# Mutations in a minibinder against a tRNA methylthiotransferase

The target was tRNA-2-methylthio-N(6)-dimethylallyladenosine synthase from Bacillales, possibly a single domain of it: MKDNVPMDVKKERLARLNALVNEISAKKNLDYQDQIVEVLVEGESKKNPEVLAGRTRTNRLVNFKAPKSLIGKIVFVKVTEAKTWSLTGELVEMAEVKGL

The starting design was a 91-residue minibinder: PSSEEERREIERMLRKYLRKAKQLARRLKARGLDDLSEVREVLSMFDQLKPNAEEMLEGGADDVSDDFLKRFMRVAFDAADMFEEMLRRHQ

The two are predicted to dock like this:
């Protein structure tokens, strides 16, 4: 059976979904810009084994480069990018959190 | 089938359509068809969607409804279909 959906409708669906995703991402950037978040390290990122993945207390996914020895530990991550469904950041030393 | 089985199937289909759309996009670019404004427009929209869909599949989807995930699946299918048609038109 042939799909009779016109190309203009397919483009409109794609454009509308992109617009919605941009709205979500923009709100998240306002909330997380330059923040330090507490992360329970769960394991390696699915995409890149040099990147670890963990969750904030609100179950928000965070990806960051760190040694595998940190898996299972709680660390602090400075958010460098708030993506639509996840955060990316840089591992923060404990002294920076306490002293600053 | 359970709600978890249905969601896993939606995610599997989204991965399939994203993979297909990525392959077709590479073929369009390799043939220089991205100089055509119609092709460039859809490629640009797909390039915006792709990282968001991949991020969701990498574990960001936990708070996303099945209906919202199905929208991504539909749009990924549409992108692949549009790219395939563009390749066919410009053999």
């Amino acid at each position: 059976m042939k799909d009779n959906v016109p190309m203009d409708v397919k483009k409109e669906r794609l454009a509308r979904l992109n617009a919605l995703v941009n709205e979500i991402s923009a709100k998240k950037n306002l909330d997380y810009q330059d923040q330090i978040v507490e992360v329970l390290v769960e394991g390696e990122s699915k995409k890149n084994p040099e990147v670890l993945a963990g969750r904030t207390r609100t179950n928000r996914l965070v990806n960051f480069k760190a040694p595998k020895s940190l898996i299972g530990k709680i660390v602090f991550v400075k958010v460098t990018e708030a993506k639509t469904w996840s955060l990316t950041g840089e591992l923060v030393e404990m002294a920076e959190v306490k002293g600053l | 089938p359970s709600s978890e089985e249905e969601r896993r199937e939606i995610e599997r289909m989204l991965r399939k359509y994203l993979r297909k759309a990525k392959q077709l996009a590479r073929r369009l670019k390799a043939r220089g068809l991205d100089d055509l404004s119609e092709v460039r427009e859809v490629l640009s929209m797909f390039d915006q969607l792709k990282p968001n869909a991949e991020e969701m599949l990498e574990g960001g989807a936990d708070d996303v409804s099945d209906d919202f995930l199905k929208r991504f699946m539909r749009v990924a299918f549409d992108a692949a279909d549009m790219f395939e048609e563009m390749l066919r038109r410009h053999q």

The site combined a helical face of the target, running from Met7 to Lys28 and including Leu14, Leu17 and Val21, with the Lys83–Ser86 loop and nearby strand residues such as Arg55. The binder met it with its second and third helices and the loop between them. All structures and outcomes here were computed, and none came from an assay. Each trial mutated the best design so far and was compared with it.

## Trial 1: methionine in place of Val75, threonine in place of Met82

This pair ranked worse than the starting design and was dropped. Both mutations lay in the third helix. Met75 kept valine's contacts with the target's Leu14 and Leu17 but lost Arg13, while the shorter Thr82 reached Met7 but no longer Lys10 or Lys11. Thinner packing at either position may have been responsible.

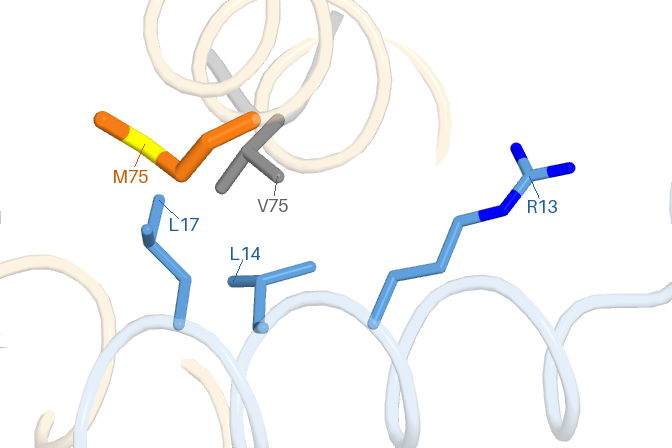
Methionine in place of Val75 beside the target's Arg13, Leu14 and Leu17, with the old side chain gray, the new one orange and target residues blue. Each close-up shows one of several predicted models, with close polar atoms joined by dashes; a bond that most other predictions lack is treated as absent in the text.

## Trial 2: aspartate in place of Glu55, arginine in place of Glu58

The result was a predicted loss. From the second helix, Glu55 had hydrogen-bonded to the target's backbone at Trp85 and Ser86. Aspartate, one carbon shorter, lost those bonds, though it kept another to Ser86. Arg58 brought positive charge near the target's Lys83, so repulsion may have added to the cost.

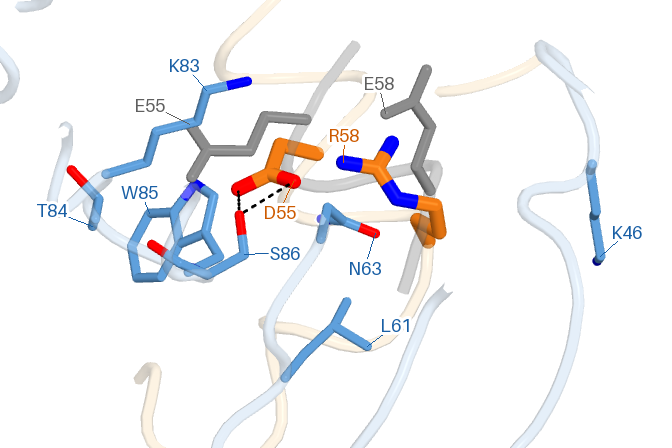
Aspartate in place of Glu55 and arginine in place of Glu58, with the target's Lys83–Ser86 loop.

## Trial 3: glutamate in place of Leu49, valine in place of Phe68, threonine in place of Val75

The variant was a poorer predicted binder. Phe68 had rested against the target's Leu17, Leu20, Ile24 and Trp85, whereas valine only grazed Leu20 and Trp85. Glu49 and Thr75 preserved the earlier contacts but set polar groups against the target's Leu14 and Leu17, which probably offered little compensation for lost hydration.

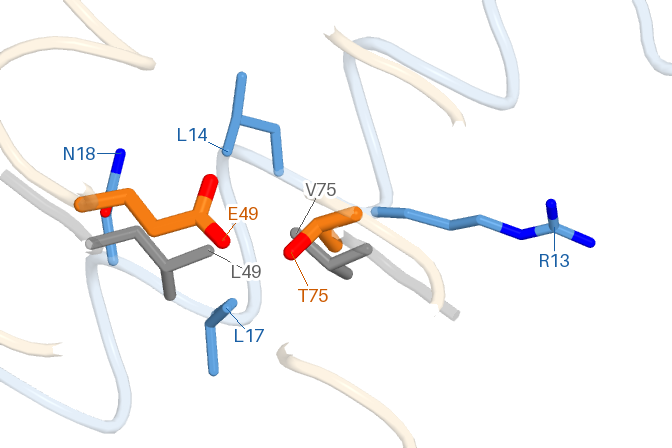
Glutamate in place of Leu49 and threonine in place of Val75, near the target's Arg13, Leu14, Leu17 and Asn18.

## Trial 4: arginine in place of Glu41, aspartate in place of Glu54, leucine in place of Asp78

These mutations ranked far worse, and the binder could not be placed reliably. Glu41 and Asp78 had formed salt bridges with the target's Lys11 and Arg13, respectively, while Glu54 was peripheral. Reversing one charge and removing another plausibly spoiled the match to this basic stretch.

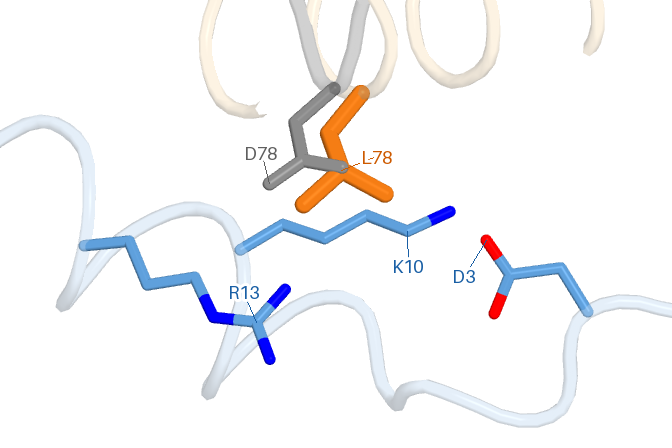
Leucine in place of Asp78, overlaid on the earlier design's pose, with the target's Asp3, Lys10 and Arg13.

## Trial 5: tyrosine in place of Asn52, isoleucine in place of Phe68, valine in place of Met82

A large predicted loss followed, leaving the binding arrangement uncertain. Asn52 had hydrogen-bonded to the target's Thr84 and Trp85, and tyrosine may have been too bulky for that role. The other mutations shrank hydrophobic side chains at both ends of the interface, so no single cause could be assigned.

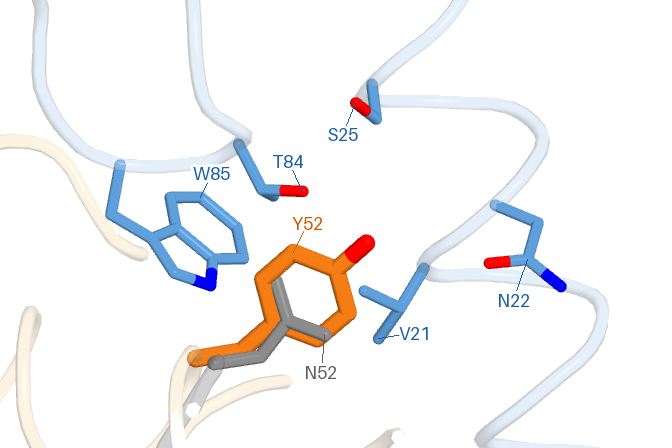
Tyrosine in place of Asn52, among the target's Val21, Asn22, Ser25, Thr84 and Trp85.

## Trial 6: threonine in place of Asn52, glutamate in place of Asp78, leucine in place of Arg89

This design was far inferior by the score and had no dependable pose. Glu78 conserved the charge that had paired with the target's Arg13, and Arg89 had hardly reached the target. Suspicion therefore fell on the short, branched Thr52, which might not reach the target's loop, although it was not tested alone.

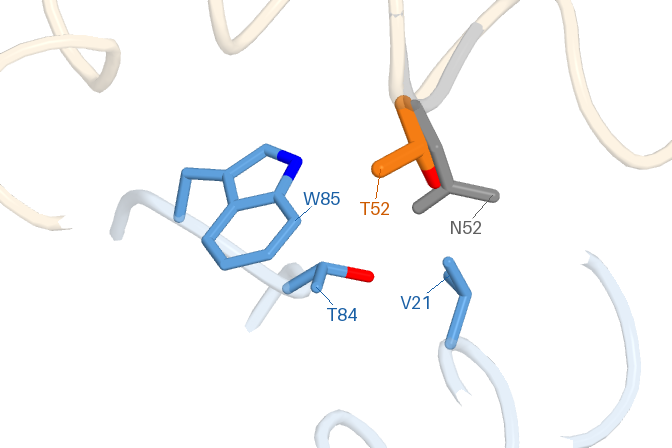
Threonine in place of Asn52, overlaid on the earlier design's pose, with the target's Val21, Thr84 and Trp85.

## Trial 7: alanine in place of Leu49, lysine in place of Glu55, glycine in place of Glu85

The combination ranked far worse, with no trustworthy complex. Alanine offered less surface to cover the target's Leu14 and Leu17. Lysine could not accept hydrogen bonds as Glu55 had, and its charge matched that of the target's Lys83. Glycine may also have loosened the third helix.

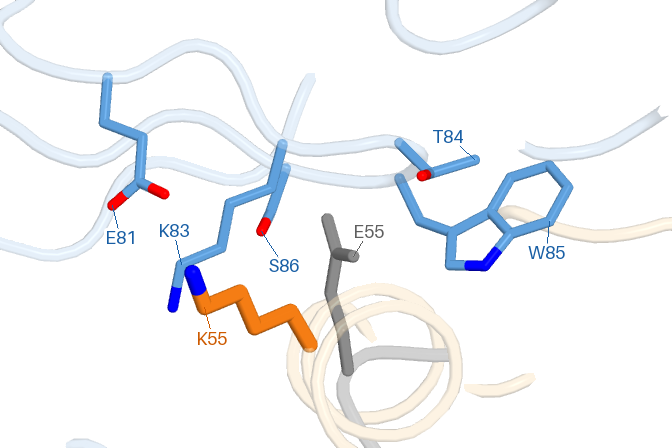
Lysine in place of Glu55, overlaid on the earlier design's pose, with the target's Glu81 and Lys83–Ser86 loop.

## Trial 8: glutamate in place of Asp62, arginine in place of Met82

The pair gave a much poorer predicted binder, which sat differently on the target. The loop residue Asp62 had paired with the target's Arg55, but glutamate found no lasting partner. Arg82 lay by the target's Lys28 and formed a salt bridge with Asp31. Its charge probably suited methionine's former place, beside the target's Lys10 and Lys11, poorly.

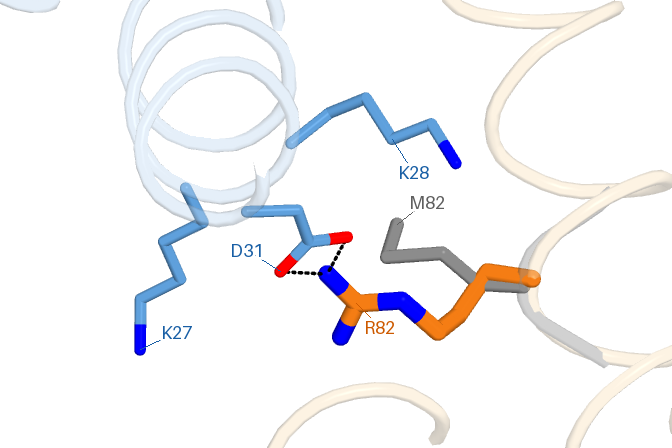
Arginine in place of Met82 near the target's Lys27, Lys28 and Asp31, with the earlier binder overlaid on the variant's pose.

## Trial 9: methionine in place of Leu49, glutamate in place of Asp81

The ranking was essentially unchanged, and the starting design was retained. Met49 touched the target's Leu14 but not Leu17, and Glu81 lost aspartate's salt bridge to Lys10. A new contact between the binder's Ala61 and the target's Trp85 may have offset these losses.

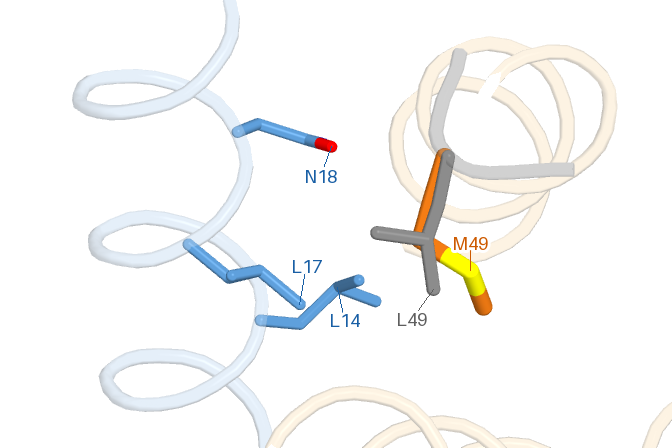
Methionine in place of Leu49, with the target's Leu14, Leu17 and Asn18.

## Trial 10: phenylalanine in place of Leu49, glutamate in place of Arg71, leucine in place of Arg74

This variant ranked better and became the best design so far, carrying all three mutations forward. Phe49 presented a larger hydrophobic surface to the target's Leu14 and Leu17. Glu71 still touched Leu17 and added a salt bridge to the target's Arg16. Leu74 made no persistent contact, but removed a positive charge near the target's Arg13. Packing, charge or both could explain the gain.

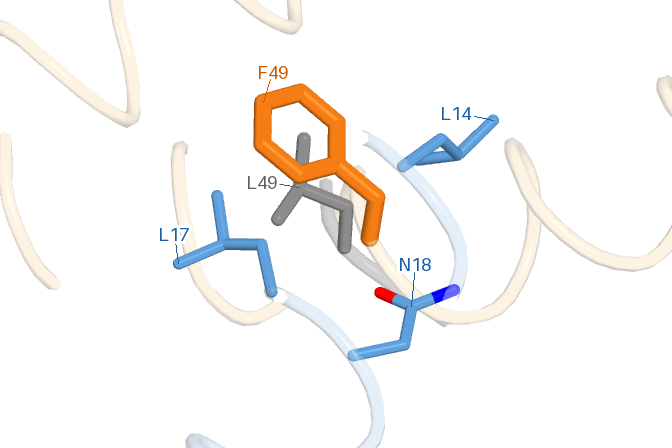
Phenylalanine in place of Leu49, with the target's Leu14, Leu17 and Asn18.

## Trial 11: glutamine in place of Pro1, glutamine in place of Met45

The score hardly moved, and neither mutation was kept. Position 1 stayed clear of the target. In the second helix, Gln45 gave up methionine's contact with the target's Lys11 but added a hydrogen bond to Asn18. This may have balanced the loss of the salt bridges from the binder's Glu41 and Glu71.

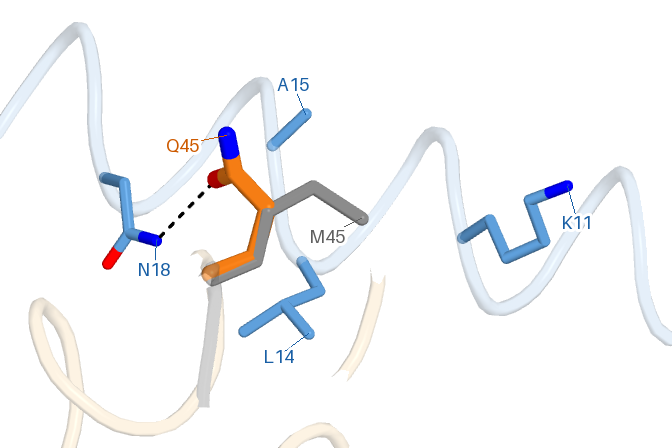
Glutamine in place of Met45, with the target's Lys11, Leu14, Ala15 and Asn18.

## Trial 12: tryptophan in place of Met45, leucine in place of Gly60, methionine in place of Arg89

The outcome was a large predicted loss. Trp45 touched the target's Lys11 and Leu14 but lost Ala15 and the backbone hydrogen bond to Asn18, and the salt bridges from the binder's Asp62 and Glu71 disappeared. Neither Leu60 nor Met89 engaged the target consistently. The rigid indole may have fitted badly, or leucine may have strained a loop that needed glycine's flexibility.

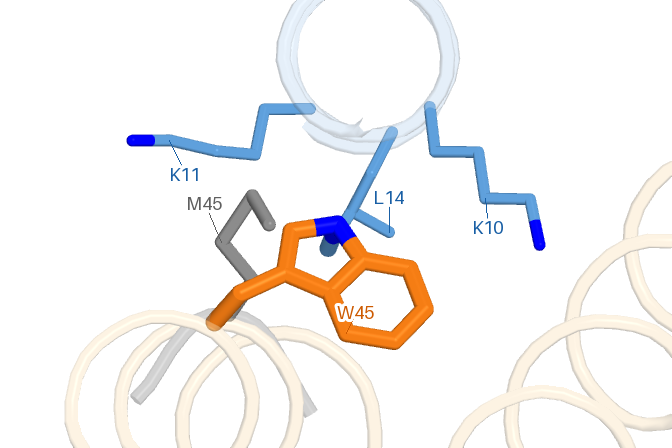
Tryptophan in place of Met45 near the target's Lys10, Lys11 and Leu14, with the earlier binder overlaid on the variant's pose.

## Trial 13: tyrosine in place of Val42, methionine in place of Phe72

This pair ranked level with the best design so far and was not adopted. Tyr42 extended valine's contact with the target's Lys11 to Leu14. Met72 kept the target's Leu17 but lost Val21 and Trp85, which the phenyl ring had reached. Packing gained in one helix perhaps compensated for packing lost in the other.

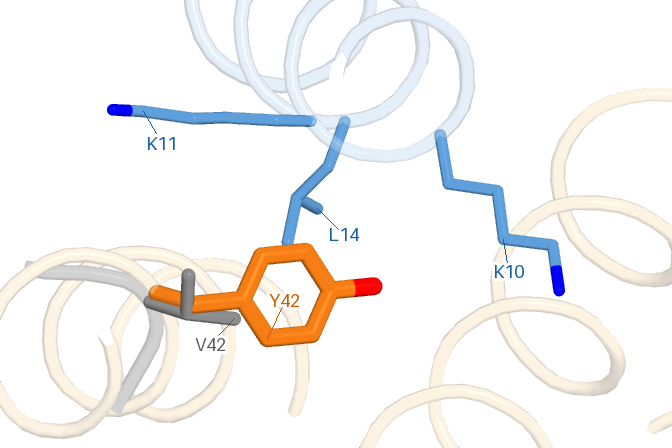
Tyrosine in place of Val42, with the target's Lys10, Lys11 and Leu14.

## Trial 14: proline in place of Phe49, glycine in place of Phe72

The variant was far inferior by the score and lacked a credible pose. Both rings had covered the target's Leu17, with Phe49 also reaching Leu14 and Phe72 reaching Val21 and Trp85. Besides stripping that cover, proline and glycine probably destabilized their helices.

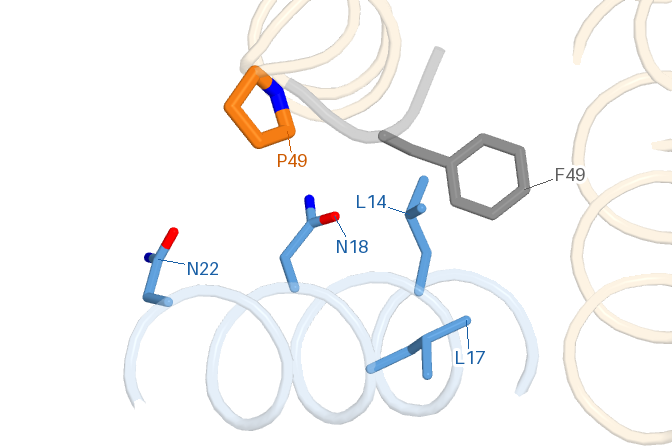
Proline in place of Phe49, overlaid on the earlier design's pose, with the target's Leu14, Leu17, Asn18 and Asn22.

## Trial 15: proline in place of Phe49, leucine in place of Glu55

These mutations ranked far worse, and no reliable complex emerged. Leucine's side chain could not reproduce Glu55's hydrogen bonds to the target's backbone from Thr84 to Ser86. Since proline could itself have disrupted the second helix, leucine's share of the loss remained unknown.

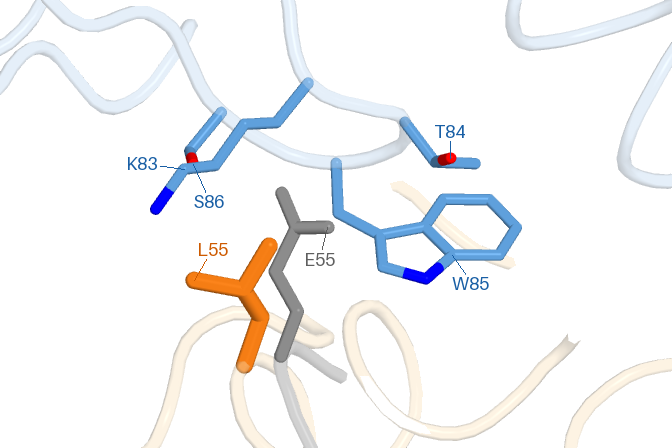
Leucine in place of Glu55, overlaid on the earlier design's pose, with the target's Lys83–Ser86 loop.

## Trial 16: histidine in place of Asn52, glycine in place of Phe77

Predicted binding was about the same, and the pair was set aside. His52 reproduced asparagine's contact with the target's Val21 and its hydrogen bonds to Thr84 and Trp85, suggesting that a compact polar ring could fill the role. Phe77 had made no stable contact, and glycine only brushed the target's Met1.

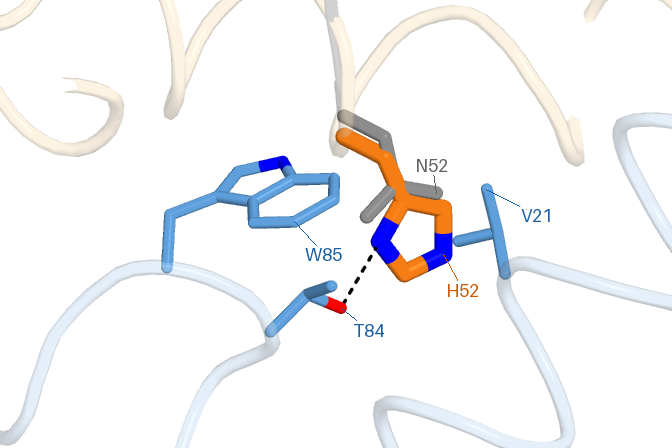
Histidine in place of Asn52, with the target's Val21, Thr84 and Trp85.

## Trial 17: alanine in place of Gly59, leucine in place of Phe68

The pair produced a large predicted gain, and both mutations were kept. At the end of the second helix, Gly59 had only skimmed the target's Arg55 and Leu61. Alanine contacted Leu61 and Trp85 and formed a backbone hydrogen bond to Arg55. Leu68 kept only the target's Trp85 among phenylalanine's partners, so its contacts did not explain the gain. Nearby, the binder's Asp63 gained a salt bridge to the target's Lys28, while Asp62 lost its bridge to Arg55. A closer fit around Trp85 was plausible, but neither mutation was isolated.

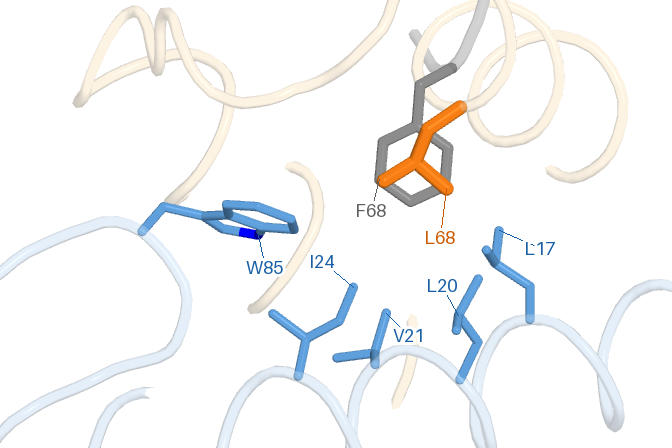
Leucine in place of Phe68, with the target's Leu17, Leu20, Val21, Ile24 and Trp85.

## The final design and the target's preferences

The best design overall combined Phe49, Ala59, Leu68, Glu71 and Leu74, and ranked far better than the start, with a confidently predicted interface: PSSEEERREIERMLRKYLRKAKQLARRLKARGLDDLSEVREVLSMFDQFKPNAEEMLEAGADDVSDDLLKEFMLVAFDAADMFEEMLRRHQ

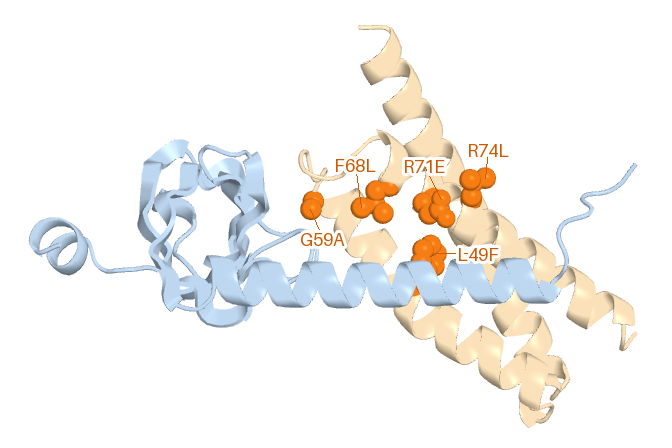
The final complex, with the target pale blue, the binder pale orange and side chains that differ from the start as orange spheres.

Because mutations were tested in groups, the preferences at single positions remained inferences. The predictions favored hydrophobic cover for the target's Leu14, Leu17 and Val21, supplied by the binder's Met45, Phe49, Phe72 and Val75, with Met82 beside the target's Met7. Around the target's Trp85, they favored nonpolar side chains at binder positions 56, 59, 64, 68 and 72, with alanine at 59 and leucine at 68 in the best combination.

The target's Lys83–Ser86 loop was best served by glutamate at binder position 55 and asparagine or histidine at 52. Acidic residues at 41, 63, 78 and 81 complemented the target's lysines and arginines, although not every salt bridge was essential, and that from Glu71 was absent from the final interface.

The predictions disfavored variants with positive charge at binder positions 41, 55, 58 or 82, tryptophan at 45, tyrosine or threonine at 52, a charged or very small side chain at 49, or proline or glycine at the central helical contacts.